# How mutations shaped a minibinder's interface with a thioesterase

The target was a thioesterase, an enzyme that hydrolyses thioester bonds. Its binding site consisted mostly of β-strands, together with the N-terminal segment and nearby loops.

Target sequence: MARLTLNFPEDQYCYSTHLTVRVTDINGANHLGNDSMISMISEARARFLFEFGISETAEDGTGIIVTDLATTYRAEAHARDQLLFEVGVMDFNKYGGDITFRITRPADGKLVAMAKSGFVFFNYHDGRVVPMPEGFRSTFPQVNWLD

Starting 76-residue minibinder: SNYEVVEVRVERLAEDRLQLTVTLQDLDTGDTYSVVIDIRLLPGDEISIGVSLRDGEIEIVIDYFLGVRVLRFTDS

This is the structural model for those sequences.
């Protein structure tokens, strides 16, 4: 039984955090809703950026804007499930790259979801997309580049 | 599995929001699958989309004016 999924190299995951599914995250079908999963991904992304000293807005006005999100769902999650969010980065280009997510439930080892979130650097003072700062690039020196 | 792209659809959800849907058919089973990508357009940005199919891998390339995004999907 074949199903399509996102897969990412194991060596690009560089951060993890746990998030618990809340009762308010549950949709009318009695499982974690898609909008709530996207919200949990945003929290995991924020924790990742904070851990690596990457603020949404630097003093010079440079920050990150999320450009796209692709998700695949492999299992349902329910209220009070603890989920492990493994986070990585890949596919850098001049202006940004991708943040990757592998979401599992440690209690039974099931893969719940995979996600790939695109981002660009943006200067809020100028209102322009800007090149990836060298400080960001040097934090992740092993990441592959796309032309 | 053998896949064929049967639809690529772009819908504008808001002034700065697009939703890309790529629908694929598994030629062995007849089942269809859709991949949905939510896109935030930056001012002046344009996109083009390429889809490549290889044994067990589907690659969607989104070519933004300001950069390229690559999404790779494999059989589980």
């Amino acid at each position: 039984m074949a199903r399509l999924t996102l897969n990412f190299p194991e060596d690009q995951y560089c951060y993890s955090t746990h998030l618990t599914v809340r009762v308010t995250d549950i949709n009318g079908a009695n499982h974690l809703g898609n909008d709530s999963m996207i919200s949990m991904i945003s929290e995991a992304r924020a924790r990742f950026l904070f851990e690596f000293g990457i603020s949404e807005t630097a003093e010079d006005g440079t920050g990150i804007i999320v450009t796209d999100l692709a998700t695949t769902y492999r299992a349902e999650a329910h209220a009070r499930d603890q989920l492990l969010f493994e986070v990585g980065v890949m596919d850098f280009n001049k202006y940004g790259g991708d943040i990757t997510f592998r979401i599992t439930r440690p209690a039974d080892g099931k893969l719940v979801a995979m996600a790939k979130s695109g981002f660009v650097f943006f200067n809020y003072h100028d209102g322009r997309v800007v090149p990836m700062p060298e400080g960001f690039r040097s934090t992740f020196p092993q990441v592959n580049w796309l032309d | 599995s053998n896949y064929e792209v049967v639809e690529v659809r772009v819908e504008r959800l808001a002034e700065d929001r697009l939703q890309l849907t790529v629908t694929l058919q598994d030629l062995d089973t007849g089942d269809t699958y859709s991949v949905v990508i939510d896109i935030r357009l930056l001012p002046g940005d344009e996109i083009s989309i390429g889809v490549s199919l290889r044994d067990g891998e589907i690659e969607i390339v989104i070519d933004y004016f300001l950069g390229v995004r690559v999404l790779r999907f494999t059989d589980s």

Nothing was measured experimentally; all structures and binding effects were computational predictions. Each variant was made from, and compared with, the best design so far, called the template.

## 1. V68I

V68I was worth a look, because it did not move predicted binding. Binder Val68, in strand 6, had made a backbone hydrogen bond to target Asn93, whereas isoleucine rested against target Leu146. The exchange brought no clear benefit, so valine stayed.

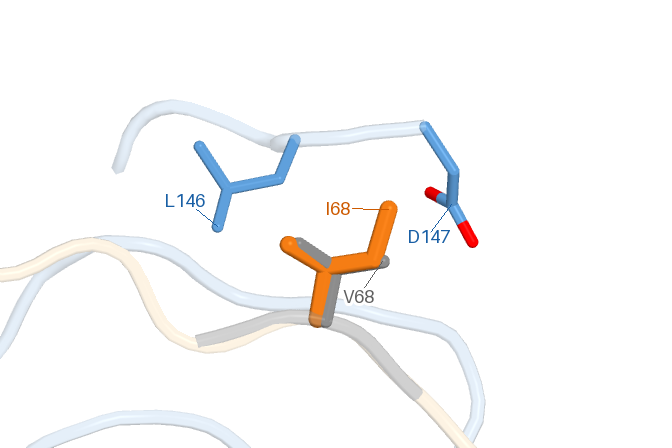
V68I beside target Leu146 and Asp147, with the old side chain in gray, the new one in orange and target residues in blue. Each close-up shows one of several predicted models, with close polar atoms joined by dashes; the text goes by what most predictions agree on, which may be fewer bonds.

## 2. D38L + E59K

In the modelled complex, D38L + E59K was affinity-neutral and was not kept. Binder position 38, in strand 3, paired with target Leu69 through the backbone, which either side chain allowed. Binder position 59, in strand 5, had no lasting target contact with either charge.

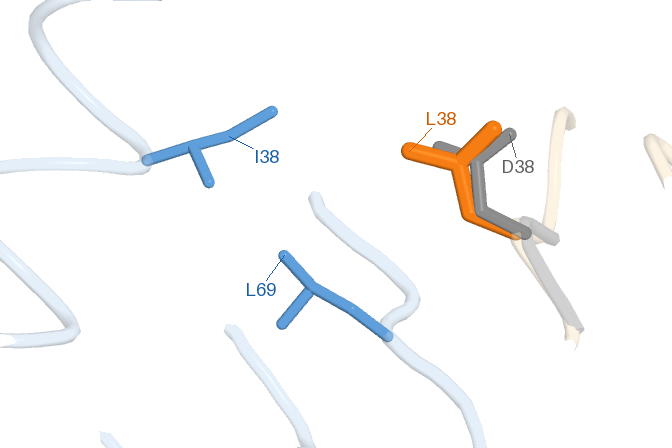
D38L with target Ile38 and Leu69.

## 3. Y33S

For Y33S, predicted binding was on a par with the template, which stayed unchanged. Serine in binder strand 3 preserved tyrosine's hydrogen bond to the backbone of target Ala2, and binder Leu24 gained contact with target Leu4. The aromatic ring seemed dispensable.

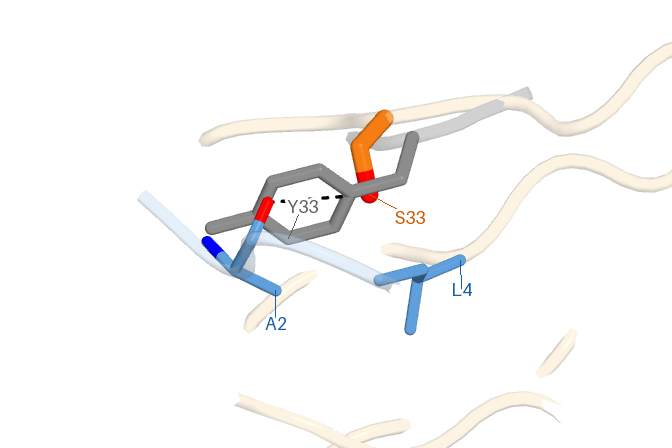
Y33S with target Ala2 and Leu4.

## 4. Y64L + T74E

Y64L + T74E left predicted binding about the same and was set aside. Leucine at binder loop position 64 lost the hydrogen bond to target Asp68. Glu74, in binder strand 6, kept threonine's bonds to target Thr5 and Asn7 and also leaned against Asn7. New contacts elsewhere, including backbone pairing of binder Arg72 with target Asn7, may have offset the loss.

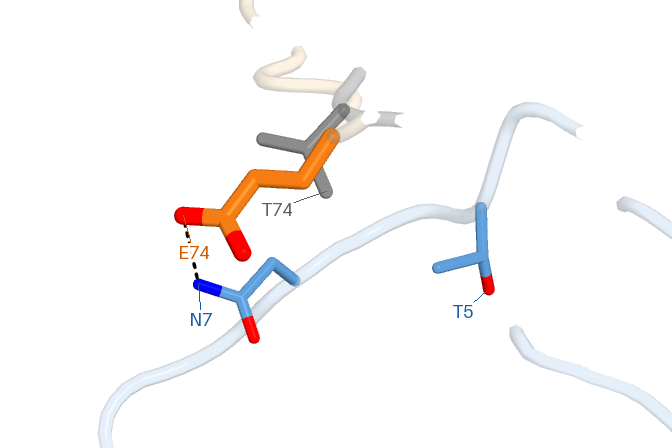
T74E with target Thr5 and Asn7.

## 5. D75Y

D75Y was computed to be an affinity-neutral change and was dropped. Binder loop residue Asp75 had only grazed target Ala2, Arg3 and Leu4, while tyrosine settled against Leu4. Meanwhile, binder Leu42 and Ile58 lost hydrophobic contacts and Ser76 lost its backbone pairing, perhaps cancelling any benefit.

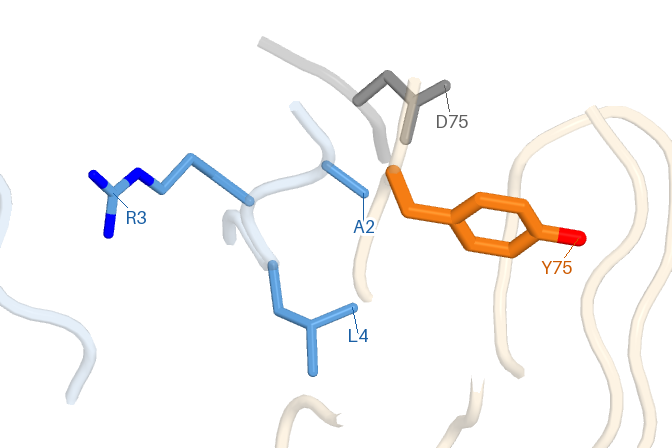
D75Y with target Ala2, Arg3 and Leu4.

## 6. L71F

For L71F, the result was a predicted gain in binding over the template. Binder Leu71, in strand 6, had lain against target Ala70 and Lys116. Phenylalanine kept both and also reached target Asp68, suggesting that a broad, flat ring covered this sheet surface better. The mutation was carried forward.

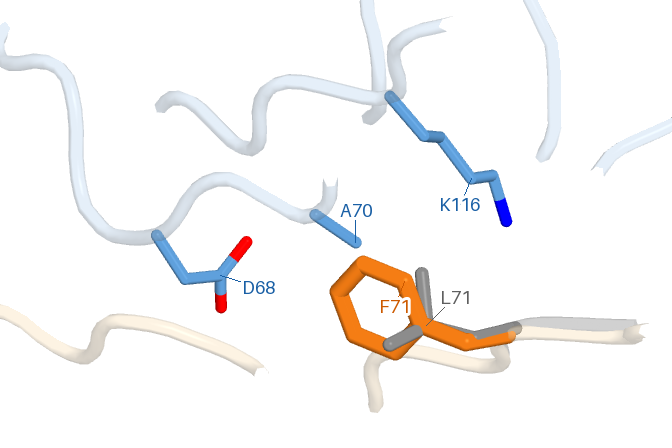
L71F with target Asp68, Ala70 and Lys116.

## 7. S76W

S76W was worth examining, because it hardly altered predicted binding. The binder's terminal serine had hydrogen-bonded to target Arg3 and Arg74, whereas tryptophan lay against those residues and Thr5. Trading polar bonds for surface contact apparently came out even, and serine stayed.

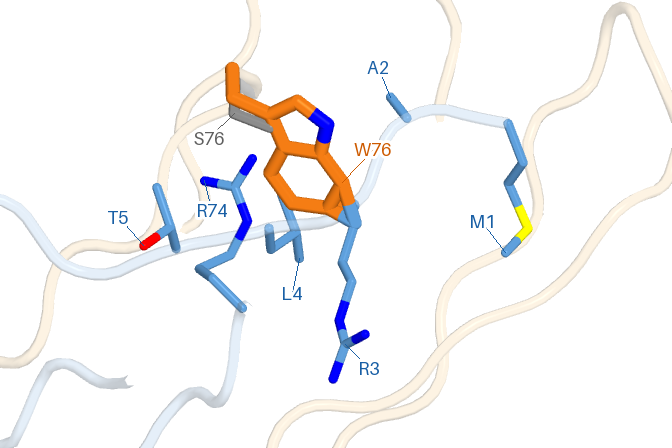
S76W with target Met1 through Thr5 and Arg74.

## 8. R69M

In the modelled complex, R69M reduced affinity and was rejected. In this template, binder Arg69 in strand 6 touched target Gly118 and hydrogen-bonded to the backbone of target Phe119. Methionine retained only the Gly118 contact, which suggested that arginine's polar tip mattered.

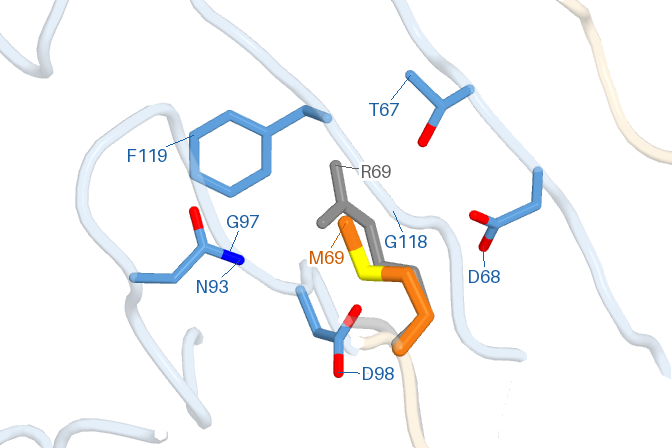
R69M with nearby target residues, including Asp68, Asp98, Gly118 and Phe119.

## 9. I58S

For I58S, predicted binding fell below the template, so isoleucine stayed. Binder Ile58, in strand 5, had touched target Leu4, but serine made no stable target contact. Binder Phe71 also lost target Asp68, although other contacts appeared. A small polar residue was probably a poor partner for the target's leucine.

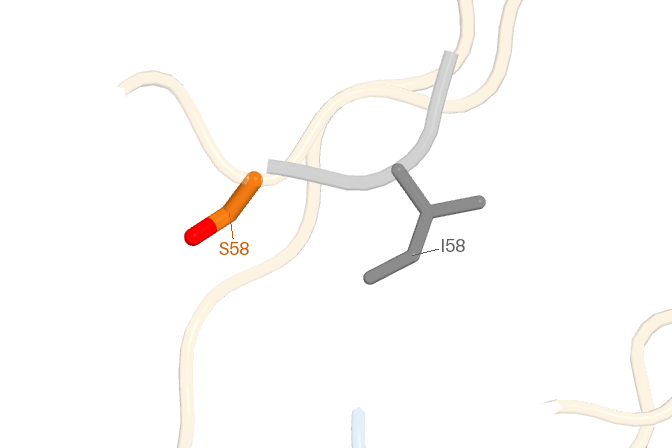
I58S, with the old binder laid onto the new pose and no target residue near enough to draw.

## 10. V68L

V68L made no clear difference to predicted binding and was not kept. On this template, valine and leucine alike only brushed target Asn93 and Leu146. Together with V68I, this suggested that binder position 68 was indifferent among similar aliphatic residues.

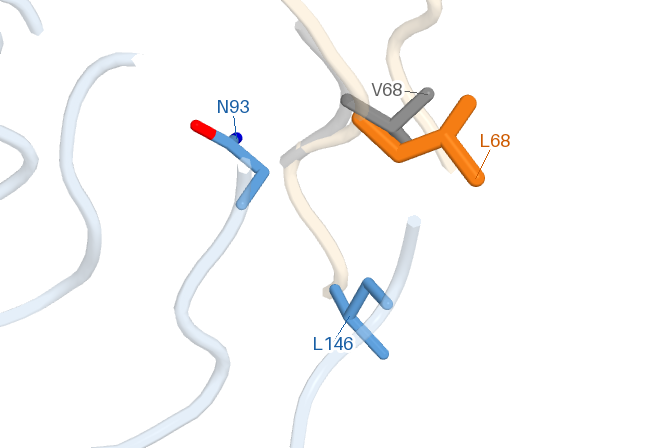
V68L with target Asn93 and Leu146.

## 11. R69V

R69V was a predicted affinity-reducing change and was discarded. Valine touched target Asp68 but gave up arginine's contacts with target Gly118 and Phe119, and binder Val70 lost target Leu146. Like methionine, valine lacked a side-chain hydrogen-bond donor, a plausible reason for both losses.

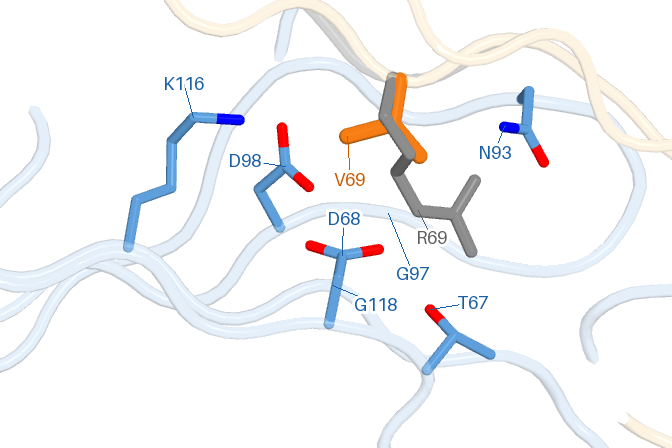
R69V with nearby target residues, including Asp68, Asp98 and Gly118.

## 12. Y33D + D38L

For Y33D + D38L, the result was a large predicted gain in binding, and both mutations entered the template. Binder Tyr33 had rested against target Arg3, whereas aspartate hydrogen-bonded to the backbone of target Arg3 and Leu4 and touched Leu4. Binder Leu38 kept the backbone pairing with target Leu69.

A carboxylate suits exposed backbone NH groups, and D38L had been neutral alongside E59K, so Asp33 offered a tempting explanation. However, neither mutation was tested alone, and the credit belonged to the pair.

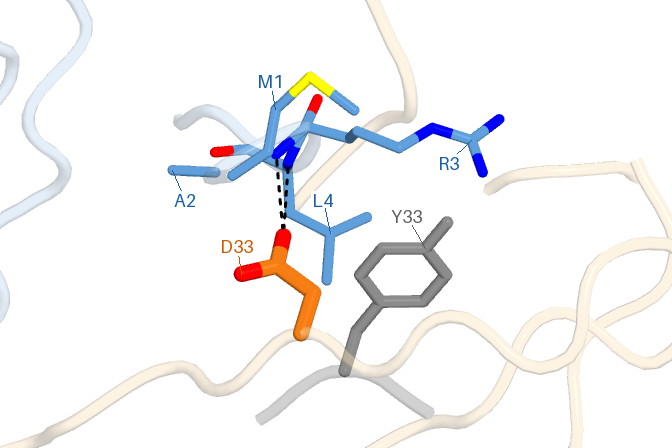
Y33D with target Met1, Ala2, Arg3 and Leu4.

## 13. I37F

I37F was worth a look, because it impaired predicted binding. Binder Ile37, in strand 3, had only skimmed target Asp68, Leu69 and Ala70, while phenylalanine sat against Ala70. Binder Phe71 and Arg72 gained contacts, and Ser76 lost a hydrogen bond to target Arg3. These changes did not clearly explain the decline, and isoleucine stayed.

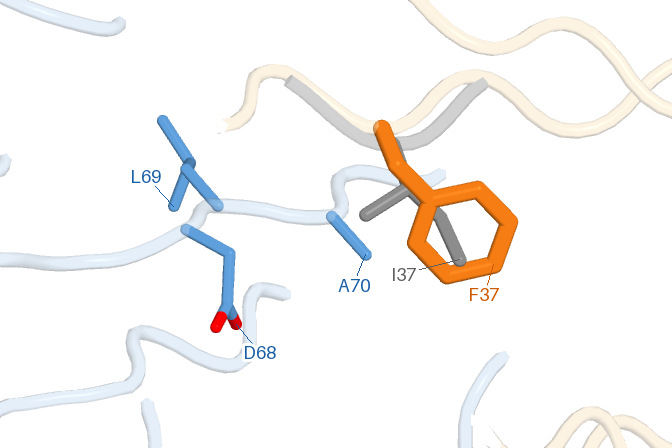
I37F with target Asp68, Leu69 and Ala70.

## 14. R40V + F73R

In the modelled complex, R40V + F73R sharply reduced affinity and was rejected. Val40, in binder strand 3, kept the backbone pairing with target Thr67 but touched target Val66 instead of Ile65. Binder Phe73, in strand 6, had covered target Thr5, Leu6 and Thr72, whereas arginine lay against target Arg3 and Leu4.

The binder shifted, forming new contacts but separating its Val70 and Phe71 from target Lys116. Placing a charge on a partly hydrophobic patch may have hurt, though the effects of the mutations could not be separated.

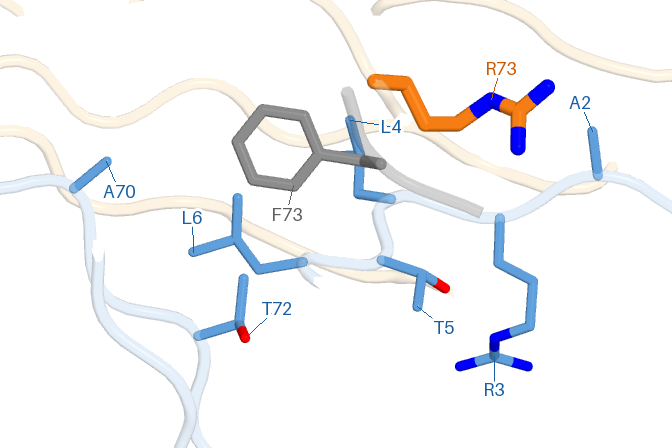
F73R with target Ala2 through Leu6, Ala70 and Thr72.

## 15. F71Q

For F71Q, predicted binding showed a loss relative to the template, so phenylalanine stayed. Glutamine still touched target Ala70 and Lys116 and hydrogen-bonded to target Asp68, while binder Ser76 lost its bond to target Arg74. A polar bond apparently could not replace the ring's broad nonpolar surface.

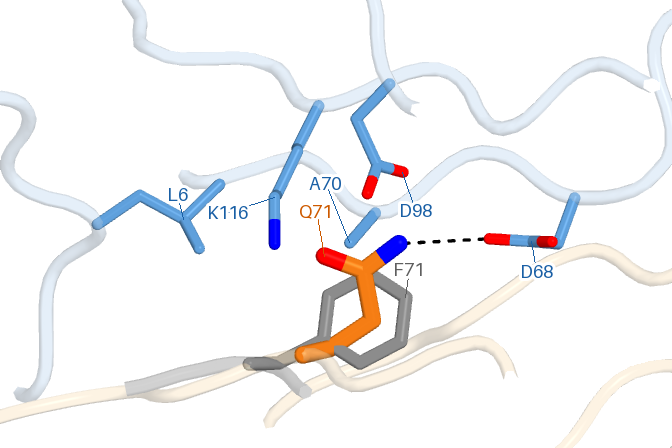
F71Q with target Leu6, Asp68, Ala70, Asp98 and Lys116.

## 16. L66Y

L66Y greatly improved predicted binding and was carried forward. Binder loop residue Leu66 had touched target Tyr95 and Val129. Tyrosine added target Thr67 and Val120, plus a backbone hydrogen bond to target Asn93, probably because it filled this patch more fully.

Its neighbours adjusted too. Binder Phe65 met target Val129, and binder Arg69 moved from target Asp68 and Gly118 to Asp98 and the backbone of Asp91.

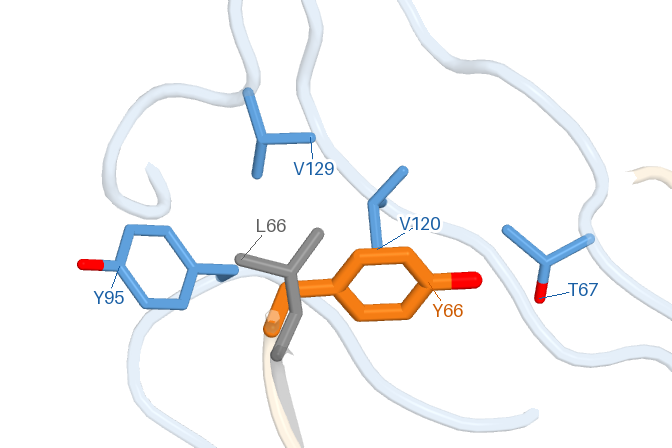
L66Y with target Thr67, Tyr95, Val120 and Val129.

## 17. Y66Q

Y66Q was computed to reduce affinity, so tyrosine stayed. Glutamine still reached target Tyr95, Val120 and Val129 but lost Thr67 and Asn93. The new contacts of binder Phe65 and Arg69 also disappeared, suggesting that the rigid ring had helped to organise the loop.

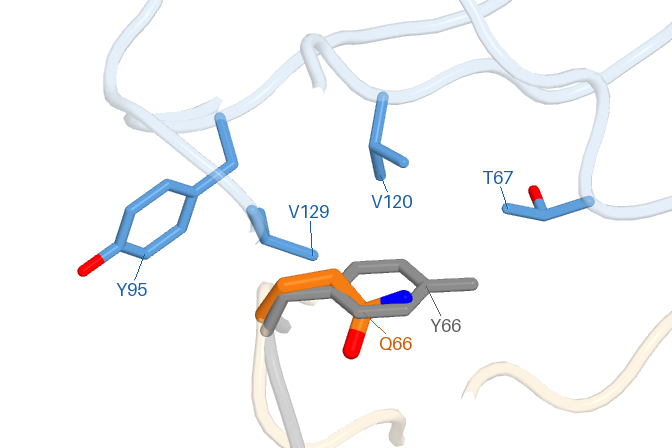
Y66Q with target Thr67, Tyr95, Val120 and Val129.

## What this target wanted from a binder

The best design carried Y33D + D38L + L66Y + L71F. It was predicted to bind far better than the start, and its interface was modelled with confidence.

Final sequence: SNYEVVEVRVERLAEDRLQLTVTLQDLDTGDTDSVVILIRLLPGDEISIGVSLRDGEIEIVIDYFYGVRVFRFTDS

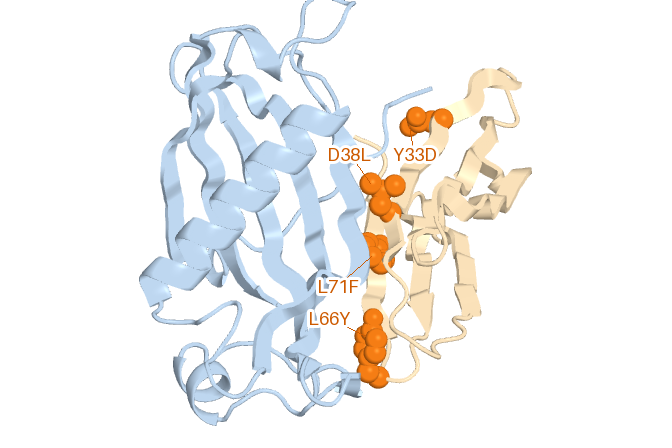
The final complex, with the target in pale blue, the binder in pale orange and side chains that differ from the start as orange spheres.

The predictions favored a binder anchored by backbone pairing, with strand 3 joining target Thr67 and Leu69, and strand 6 and the tail joining target Thr5 and Arg3. On that frame they favored aromatic side chains: binder Tyr66 against target Thr67, Tyr95, Val120 and Val129, and binder Phe71 across target Asp68, Ala70 and Lys116. Binder position 69 did best with arginine, a long hydrogen-bond donor that ended in a salt bridge with target Asp98. Binder Asp33, beside the target's N-terminal backbone, was favored in combination with Leu38.

The predictions argued against glutamine at binder positions 66 or 71, nonpolar replacements at 69, serine in place of Ile58, a bulky ring at 37, and R40V together with F73R. The substitutions tried at binder positions 59, 64, 68 and 74 to 76 were tolerated, but brought no predicted gain.